# A helical minibinder on translation initiation factor IF-3

A phenylalanine on one of the target's helices is the landmark of this site, with valines and an arginine on the strands nearby. The target is bacterial translation initiation factor IF-3, and the binder is a three-helix protein of 72 residues. Every structure and binding effect described here comes from computation, with nothing measured.

Target sequence: MNVRQGGNAIAKKEEEVRINENITSSSVRLISEDGKQLGILPLSEAQRIASEGGLDLVEVAPNSDPPVCRIMDYGKFKYQASKKEQEARKKGRSSQLKEIKLRPHTEEHDLGFKVRNLKKFLQKKDRVKVTVFFRGREMAYMDTGVDLLNRIAQDVSDEGSVFQEPTRESKNRMTMVIVPK

Starting binder: HDEEREELEELFVDLIILAFDAAEQGLTYEEARDIVYDYARRKLDDPAVLRRIFRQVMRYMRKFYGVDEEDQ

In silico complex, binder last:
């Protein structure tokens, strides 16, 4: 005879991630380890693919129809994610996303000031989105924007690393995201 | 309207992929949250739809990061 588990009718839910055999749906939308969508498959097929790769089938979005599952080494994933959160909490503050705005032909003195601010943000463990804005004829110099962003990434390589390479955000904007080391 | 629903489902899956890729690269919950939000707002004009999808994605991510409280 099992003891009733509902001694507290509003007891806090344990948020359990379903993996492998604990997944109950008949079909799933499967995402490969490298993030490629493999489509909607029967559960048994998704389980087989994960097992053949020596990995786990993890239900990442359980309330979708069908549920979304991803193939990963779940133990490693969970450990790394939890460890990063623990390290961030020891510093006693959350990182923020700062933005620094530039023109493609930013004068050297102004560029030096902005790079110093970028370093300060990274030293505070903030992430920085660096945006180059183009106007009119400047849009013919989009390659110059990439060169400028790559130079900036190199100038701050001791304090941060590139998460998102220079890419066009819109017709007149190019962005890069740098995260603290 | 099936086309709009399919487009929203594709975006939702893309956001899930982006969030988990960020986590695999060692980003914190808040870092992943900000990057996911920035991506989603470029794809959606409707603030109500954006808020719903973004909240849903980040609700799933909280479980994997072990973060109980979300918003301010």
């Amino acid at each position: 005879m099992n003891v009733r588990q509902g001694g507290n009718a509003i007891a806090k839910k344990e948020e359990e991630v379903r993996i492998n055999e604990n997944i109950t749906s008949s079909s799933v939308r499967l995402i490969s380890e490298d993030g490629k969508q493999l489509g909607i498959l029967p559960l048994s097929e998704a389980q087989r693919i994960a097992s053949e790769g020596g990995l786990d089938l993890v239900e990442v979005a359980p309330n979708s129809d069908p549920p979304v599952c991803r193939i990963m080494d779940y133990g490693k994933f969970k450990y790394q994610a939890s460890k990063k959160e623990q390290e961030a909490r020891k510093k006693g503050r959350s990182s923020q996303l700062k933005e620094i705005k530039l023109r493609p032909h930013t004068e050297e003195h102004d560029l030096g000031f902005k790079v110093r601010n970028l370093k300060k943000f990274l030293q505070k463990k903030d992430r920085v989105k660096v945006t180059v804005f183009f106007r009119g004829r400047e849009m013919a110099y989009m390659d110059t924007g990439v060169d400028l962003l790559n130079r900036i990434a190199q100038d701050v390589s001791d304090e941060g690393s590139v998460f998102q390479e220079p890419t066009r955000e819109s017709k007149n904007r190019m962005t890069m995201v740098i995260v603290p080391k | 309207h099936d086309e709009e629903r399919e487009e929203l489902e594709e975006l939702f899956v893309d956001l899930i992929i982006l969030a988990f890729d960020a986590a695999e690269q060692g980003l914190t919950y808040e870092e992943a949250r900000d990057i996911v939000y920035d991506y989603a707002r470029r794809k959606l004009d409707d603030p109500a739809v954006l808020r719903r999808i973004f909240r849903q994605v980040m609700r799933y991510m909280r479980k994997f990061y072990g973060v109980d409280e979300e918003d301010q």

That landmark is the target's Phe77, and the binder's Phe20 and Phe64 both rest against it. The binder's Asp21 and Glu24 pair with the target's Arg70, while its second helix lies by the target's Phe163. Each mutant is made from the working design, the best so far, and compared with it.

## p.Ala23Pro and p.Glu31Asn

Following p.Ala23Pro and p.Glu31Asn, the binder is predicted to bind more weakly. In helix 1, Pro23 keeps the alanine's contact with the target's Phe77 and adds Gln80 and Ala81, but proline tends to strain a helix. In helix 2, Glu31 hydrogen-bonds to the target's Ser95 and packs against Arg127, whereas the shorter, neutral asparagine makes no lasting contact. Either change could be responsible.

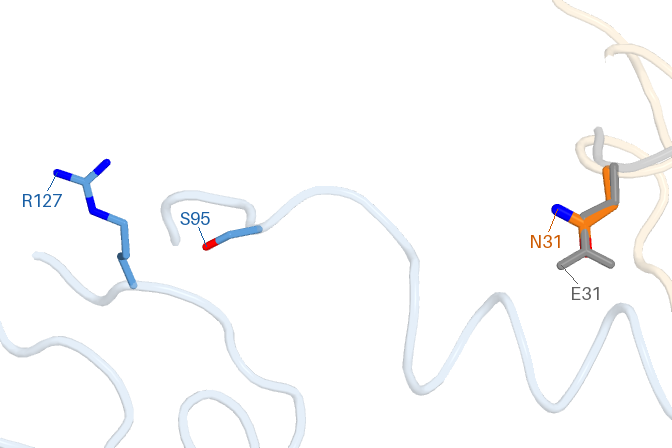
The binder's p.Glu31Asn beside the target's Ser95 and Arg127, with the old side chain gray, the new one orange and target residues blue. Each close-up shows one of several predicted models, with close polar atoms joined by dashes; the discussion ignores those that don't recur across predictions.

## p.Ile17Leu and p.Tyr60Asn

Consider p.Ile17Leu with p.Tyr60Asn, a pairing that worsens predicted binding. Ile17, in helix 1, covers the target's Ile31, Gly35 and Gln37; leucine retains only Ile31. Tyr60, in helix 3, lies on the target's Ala61 and Pro62 and hydrogen-bonds to the Asn63 backbone, and asparagine trades all this for a bond to the Val60 backbone. The binder's Asp21 also loses its salt bridge.

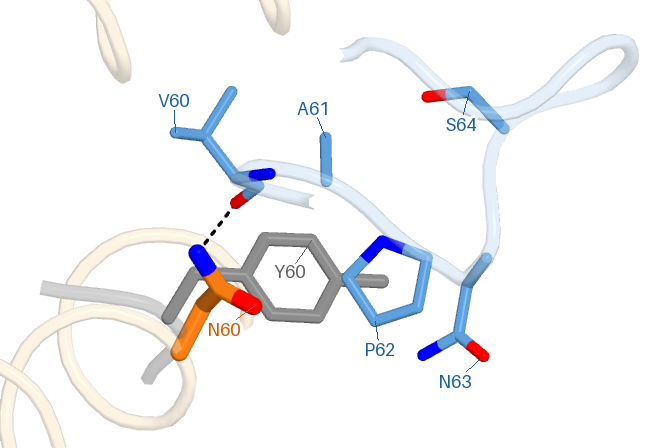
p.Tyr60Asn by the target's Val60, Ala61, Pro62 and Asn63.

## p.Arg42Asp and p.Phe64Leu

The p.Arg42Asp and p.Phe64Leu substitutions sharply reduce predicted affinity, and the binder can no longer be placed reliably. Arg42, in helix 2, forms a salt bridge with the target's Glu169, which aspartate would repel. Phe64, in helix 3, sits among the target's Val17, Val58, Val60, Tyr74 and Phe77, a hydrophobic patch that leucine may underfill.

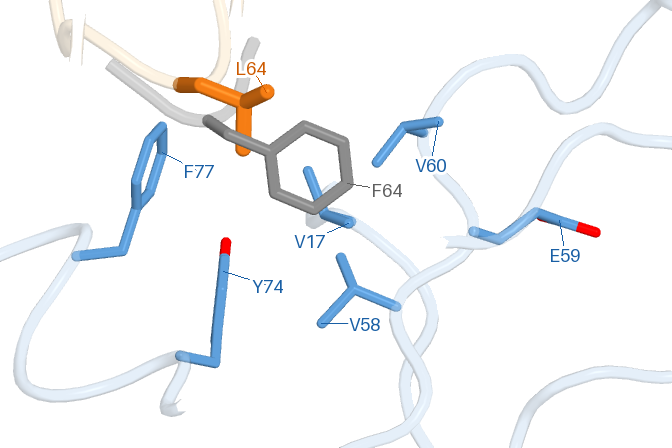
p.Phe64Leu among the target's Val17, Val58, Val60, Tyr74 and Phe77.

## p.Ala23Lys

The binder with p.Ala23Lys is predicted to fall far short of the working design, with no convincing docked arrangement. Here the mutation stands alone. Ala23 sets its methyl group against the target's Phe77, and I suspect there is too little room for a long, charged side chain.

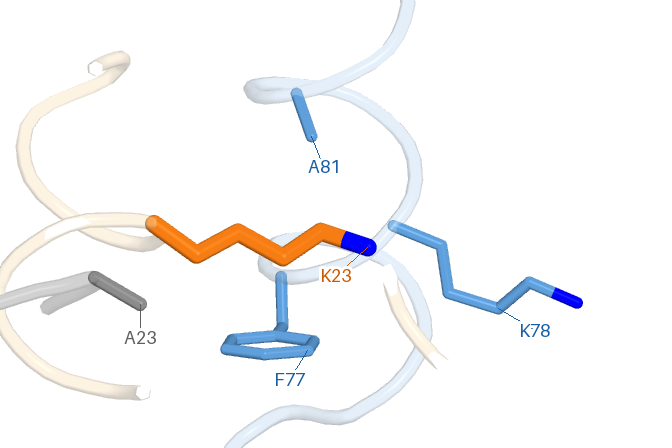
p.Ala23Lys near the target's Phe77, Lys78 and Ala81.

## p.Phe20Tyr and p.Ala23Trp

Following p.Phe20Tyr and p.Ala23Trp, modelled binding is much weaker and the pose is uncertain. Phe20, in helix 1, packs against the target's Val60, Arg70, Met72 and Phe77, where an added hydroxyl might be buried without a partner. Tryptophan at 23 could cause the crowding suspected for lysine.

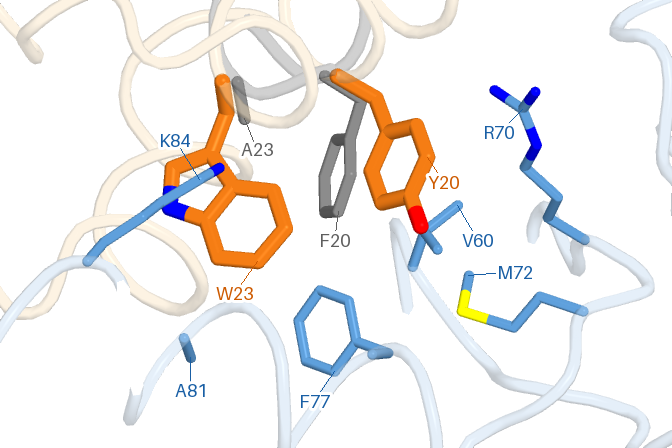
p.Phe20Tyr and p.Ala23Trp with the target's Val60, Arg70, Met72, Phe77 and Ala81.

## p.Ile17Asp and p.Lys63Arg

Consider p.Ile17Asp with p.Lys63Arg, which together are expected to worsen binding. Both gain salt bridges: Asp17 with the target's Arg70, and Arg63, in helix 3, with the target's Glu15, where lysine only packs. But the binder shifts. Position 17 leaves the target's Gln37, Asp21 loses its own bridge to Arg70, and the binder's Gln25 and Leu27 come off the target's Phe163 and Val179. The new charge pairs apparently do not repay those losses.

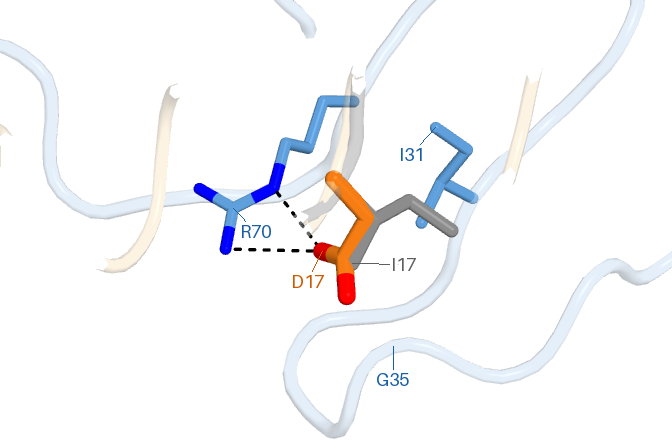
p.Ile17Asp by the target's Ile31, Gly35 and Arg70, with the old binder laid onto the new pose.

## p.Phe20Asn and p.Tyr60Phe

The p.Phe20Asn and p.Tyr60Phe substitutions greatly lower computed affinity and leave no dependable model of the complex. Asparagine offers a small polar group where a ring lies against the target's Met72 and Phe77. Phenylalanine at 60 keeps the ring but lacks a hydroxyl for hydrogen bonding. The first is the more drastic change, though their effects cannot be separated.

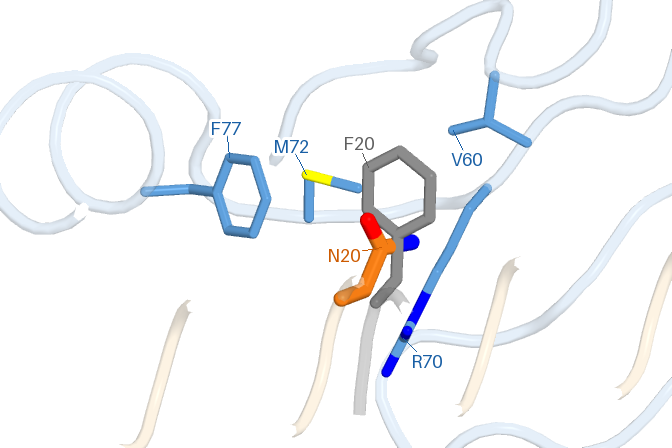
p.Phe20Asn facing the target's Val60, Arg70, Met72 and Phe77.

## p.Ile17Met

The binder with p.Ile17Met badly underperforms the working design in the prediction, finding no clear position on the target. Methionine is hydrophobic too, so this single mutation suggests that shape matters. The compact, branched isoleucine may fit against the target's Ile31 and Gly35 in a way that a longer, flexible chain cannot.

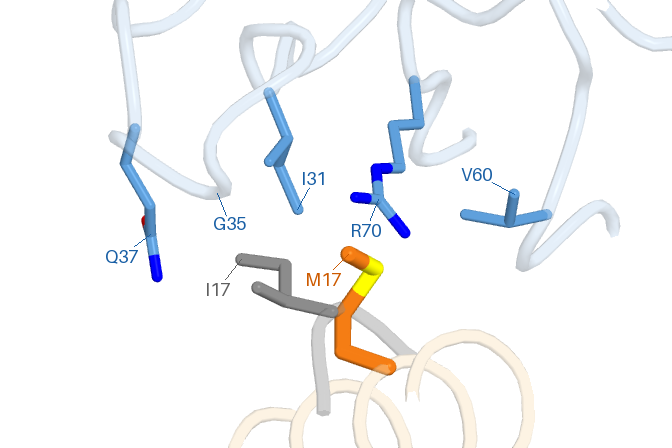
p.Ile17Met near the target's Ile31, Gly35 and Gln37.

## p.Phe20Val and p.Tyr60Arg

Following p.Phe20Val and p.Tyr60Arg, the binder is expected to bind far more weakly, and its placement is unresolved. Valine is nonpolar but probably too short to span the target's Val60, Met72 and Phe77. Arginine replaces the ring on the target's Ala61 and Pro62 with a flexible, charged chain.

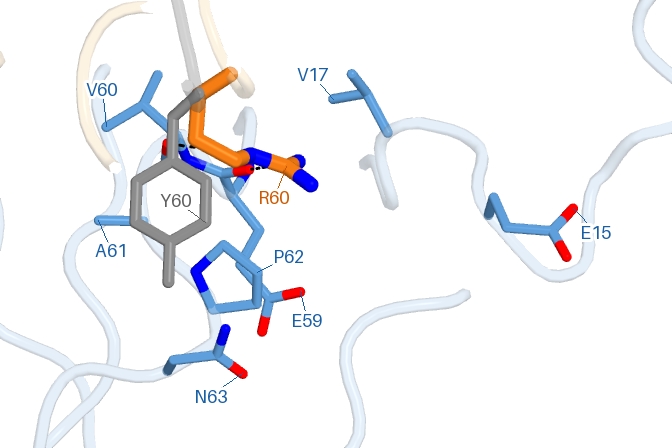
p.Tyr60Arg beside the target's Glu59, Ala61, Pro62 and Asn63.

## p.Glu31Leu and p.Tyr60Thr

Consider p.Glu31Leu with p.Tyr60Thr, which the model says will weaken binding. Leucine cannot take over the hydrogen bond to the target's Ser95 and makes no persistent contact. Threonine gives up the tyrosine's packing and hydrogen bond and only grazes the target's Val60. The binder's Arg42 also loses its salt bridge to the target's Glu169.

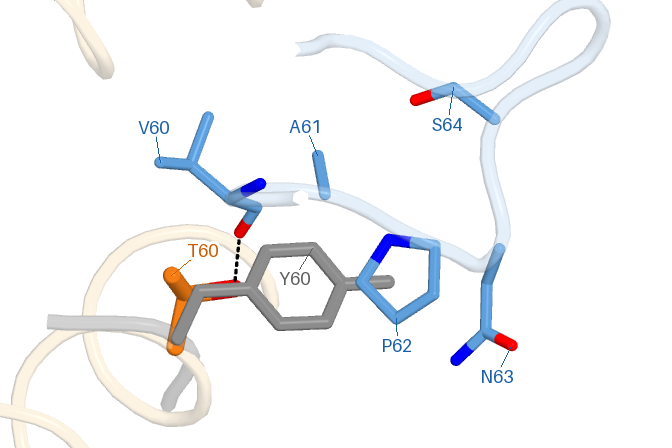
p.Tyr60Thr by the target's Val60, Ala61, Pro62 and Asn63.

## p.Ile17Gln and p.Arg41Gln

The p.Ile17Gln and p.Arg41Gln substitutions cut predicted affinity steeply, and no trustworthy pose emerges. Arg41, in helix 2, has no regular target partner, so suspicion falls on position 17. Glutamine, like methionine, is longer than isoleucine, whereas the mutants carrying the shorter leucine or aspartate still dock.

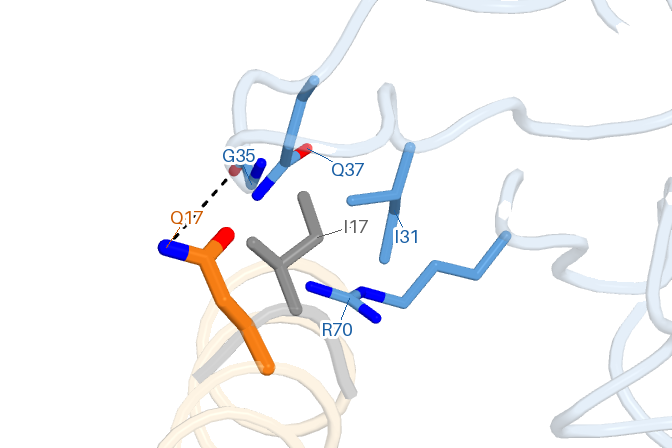
p.Ile17Gln near the target's Ile31, Gly35, Gln37 and Arg70.

## p.Val13Ile and p.Leu27Phe

The binder with p.Val13Ile and p.Leu27Phe is predicted to outbind the working design. Ile13, in helix 1, keeps the valine's contacts with the target's Arg29 and Gln37. In the loop after that helix, Leu27 touches only the target's Val179, while phenylalanine also reaches Leu97, Arg127, Phe163 and Val177. The binder's Gly26 gains a backbone hydrogen bond to Arg127, although its Asp34 loses a salt bridge there.

A broad ring on this largely nonpolar surface is the likelier source of the gain, but neither mutation is tested alone. Both are carried forward.

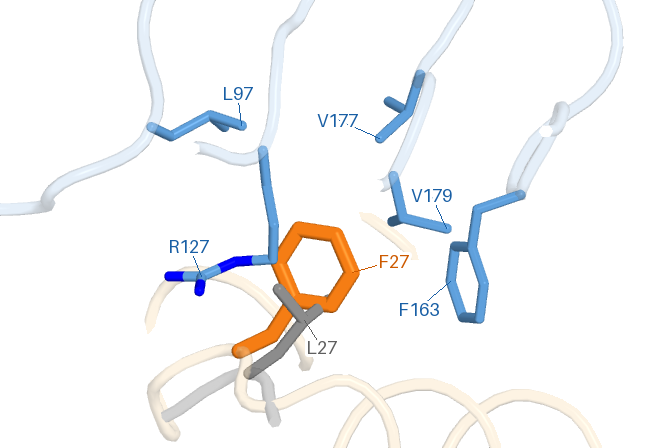
p.Leu27Phe among the target's Leu97, Arg127, Phe163, Val177 and Val179.

## p.Asp38Ala

Following p.Asp38Ala, the binder is predicted to bind more strongly. Asp38, in helix 2, starts out paired with the target's Lys129, but in the working design it is left only with the like charge of the target's Glu169 nearby. Alanine just brushes the target's Gln164 and Thr167, so the benefit probably comes from relieving repulsion, perhaps helped by alanine's preference for helices. This mutation joins the working design.

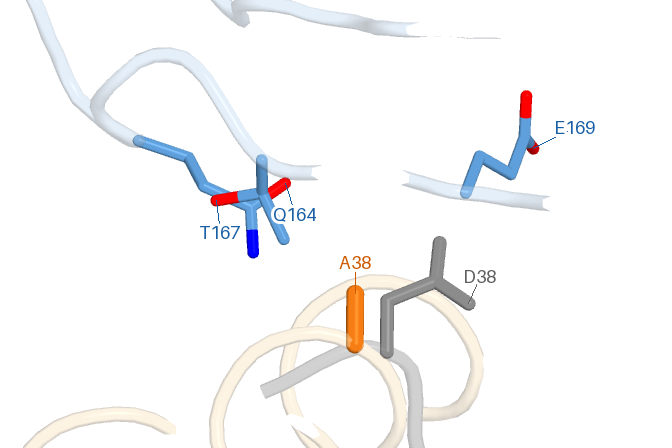
p.Asp38Ala beside the target's Gln164, Thr167 and Glu169.

## p.Glu10Asn and p.Tyr60Asp

Consider p.Glu10Asn with p.Tyr60Asp, which makes computed binding much worse. Asn10, in helix 1, hydrogen-bonds to the target's Gln37, where glutamate has no stable contact. Asp60 keeps the target's Ala61 and Asn63 but loses Pro62. Meanwhile the binder's Ile17 loses Gln37 and a backbone hydrogen bond with the target's Arg70, and Glu24 loses its salt bridge. Those disruptions may outweigh the new bond.

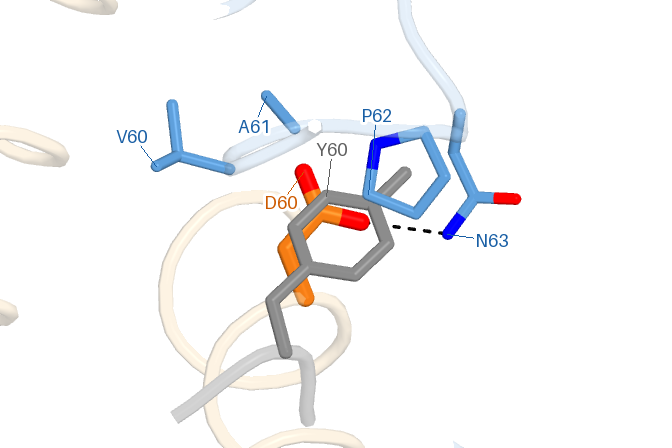
p.Tyr60Asp by the target's Ala61, Pro62 and Asn63.

## p.Glu10Asn and p.Phe20Trp

The p.Glu10Asn and p.Phe20Trp substitutions markedly reduce modelled affinity. Asn10 again bonds to the target's Gln37. Tryptophan leaves the target's Arg70 and Met72 and extends to Val17, Val58 and Tyr74, the patch that the binder's Phe64 occupies in the working design. The pose shifts, and Ile17 and Glu24 suffer the same losses as in the previous mutant, so either mutation may contribute.

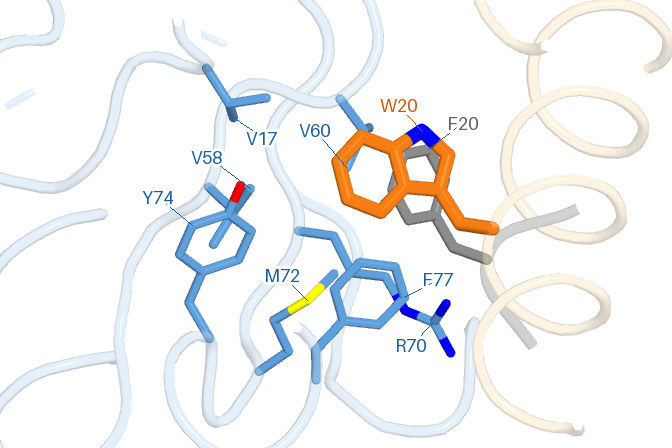
p.Phe20Trp among the target's Val17, Val58, Val60, Arg70, Met72, Tyr74 and Phe77.

## p.Ile35Leu

The binder with p.Ile35Leu roughly matches the working design in predicted binding. Both side chains, in helix 2, pack against the target's Phe163. Leucine exchanges a backbone hydrogen bond with the target's Gln164 for packing, and the binder's Ile17 loses its bond with Arg70. Either aliphatic shape seems acceptable, and isoleucine stays.

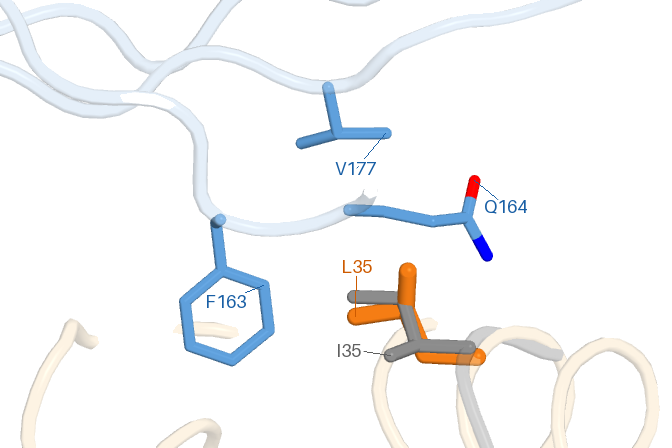
p.Ile35Leu beside the target's Phe163, Gln164 and Val177.

## p.Phe20Trp and p.Glu24Ala

Following p.Phe20Trp and p.Glu24Ala, predicted binding is far weaker. Tryptophan again spreads toward the target's Val17, Val58 and Tyr74, this time keeping Met72 but still leaving Arg70. Ala24, in helix 1, touches the target's Phe77 but cannot form the glutamate's salt bridge with Arg70. The binder's Ile17 also loses the target's Gln37 and Arg70, and Phe27 loses Leu97. Wider contact from the larger ring seems not to make up for this.

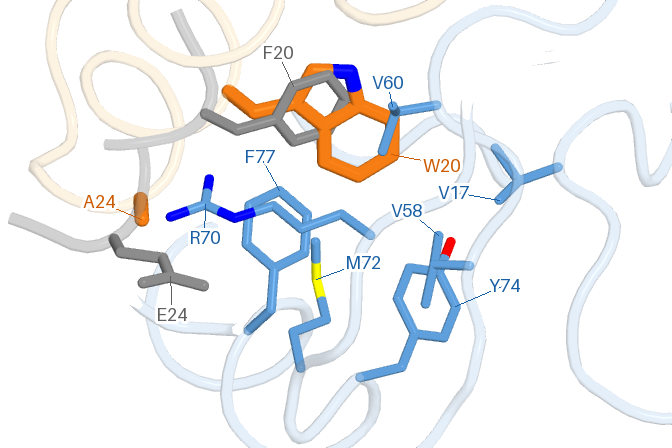
p.Phe20Trp and p.Glu24Ala with the target's Val58, Val60, Arg70, Met72, Tyr74 and Phe77.

## The final design

The best design carries p.Val13Ile, p.Leu27Phe and p.Asp38Ala. It is predicted to bind far better than the starting binder, with a confidently modelled interface.

Final binder: HDEEREELEELFIDLIILAFDAAEQGFTYEEARDIVYAYARRKLDDPAVLRRIFRQVMRYMRKFYGVDEEDQ

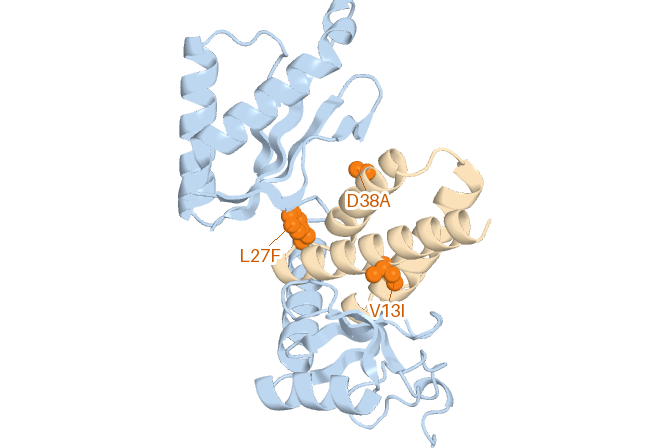
The final complex, with the target pale blue, the binder pale orange and the side chains that differ from the start as orange spheres.

## What this target wants

Around the target's Phe77, the predictions favor phenylalanine at binder positions 20 and 64, with a small alanine at 23. They favor isoleucine at 17 against the target's Ile31 and Gly35, and acids at 21 and 24 for the target's Arg70. Tyrosine at 60 suits the target's loop at Pro62 and Asn63, and glutamate at 31 supplies a hydrogen bond to the target's Ser95. The single mutations support positions 17 and 23 most directly; the other preferences rest on paired changes or contacts alone.

Around the target's Phe163, the predictions favor an aromatic ring at binder position 27, introduced together with isoleucine at 13. Position 35 takes isoleucine or leucine, and 38 does better as alanine than as an acid near the target's Glu169.

The predictions argue against long side chains at binder positions 17 and 23, against resizing the ring at 20 or making it polar, and against new polar contacts that come at the cost of established packing and the salt bridges to the target's Arg70.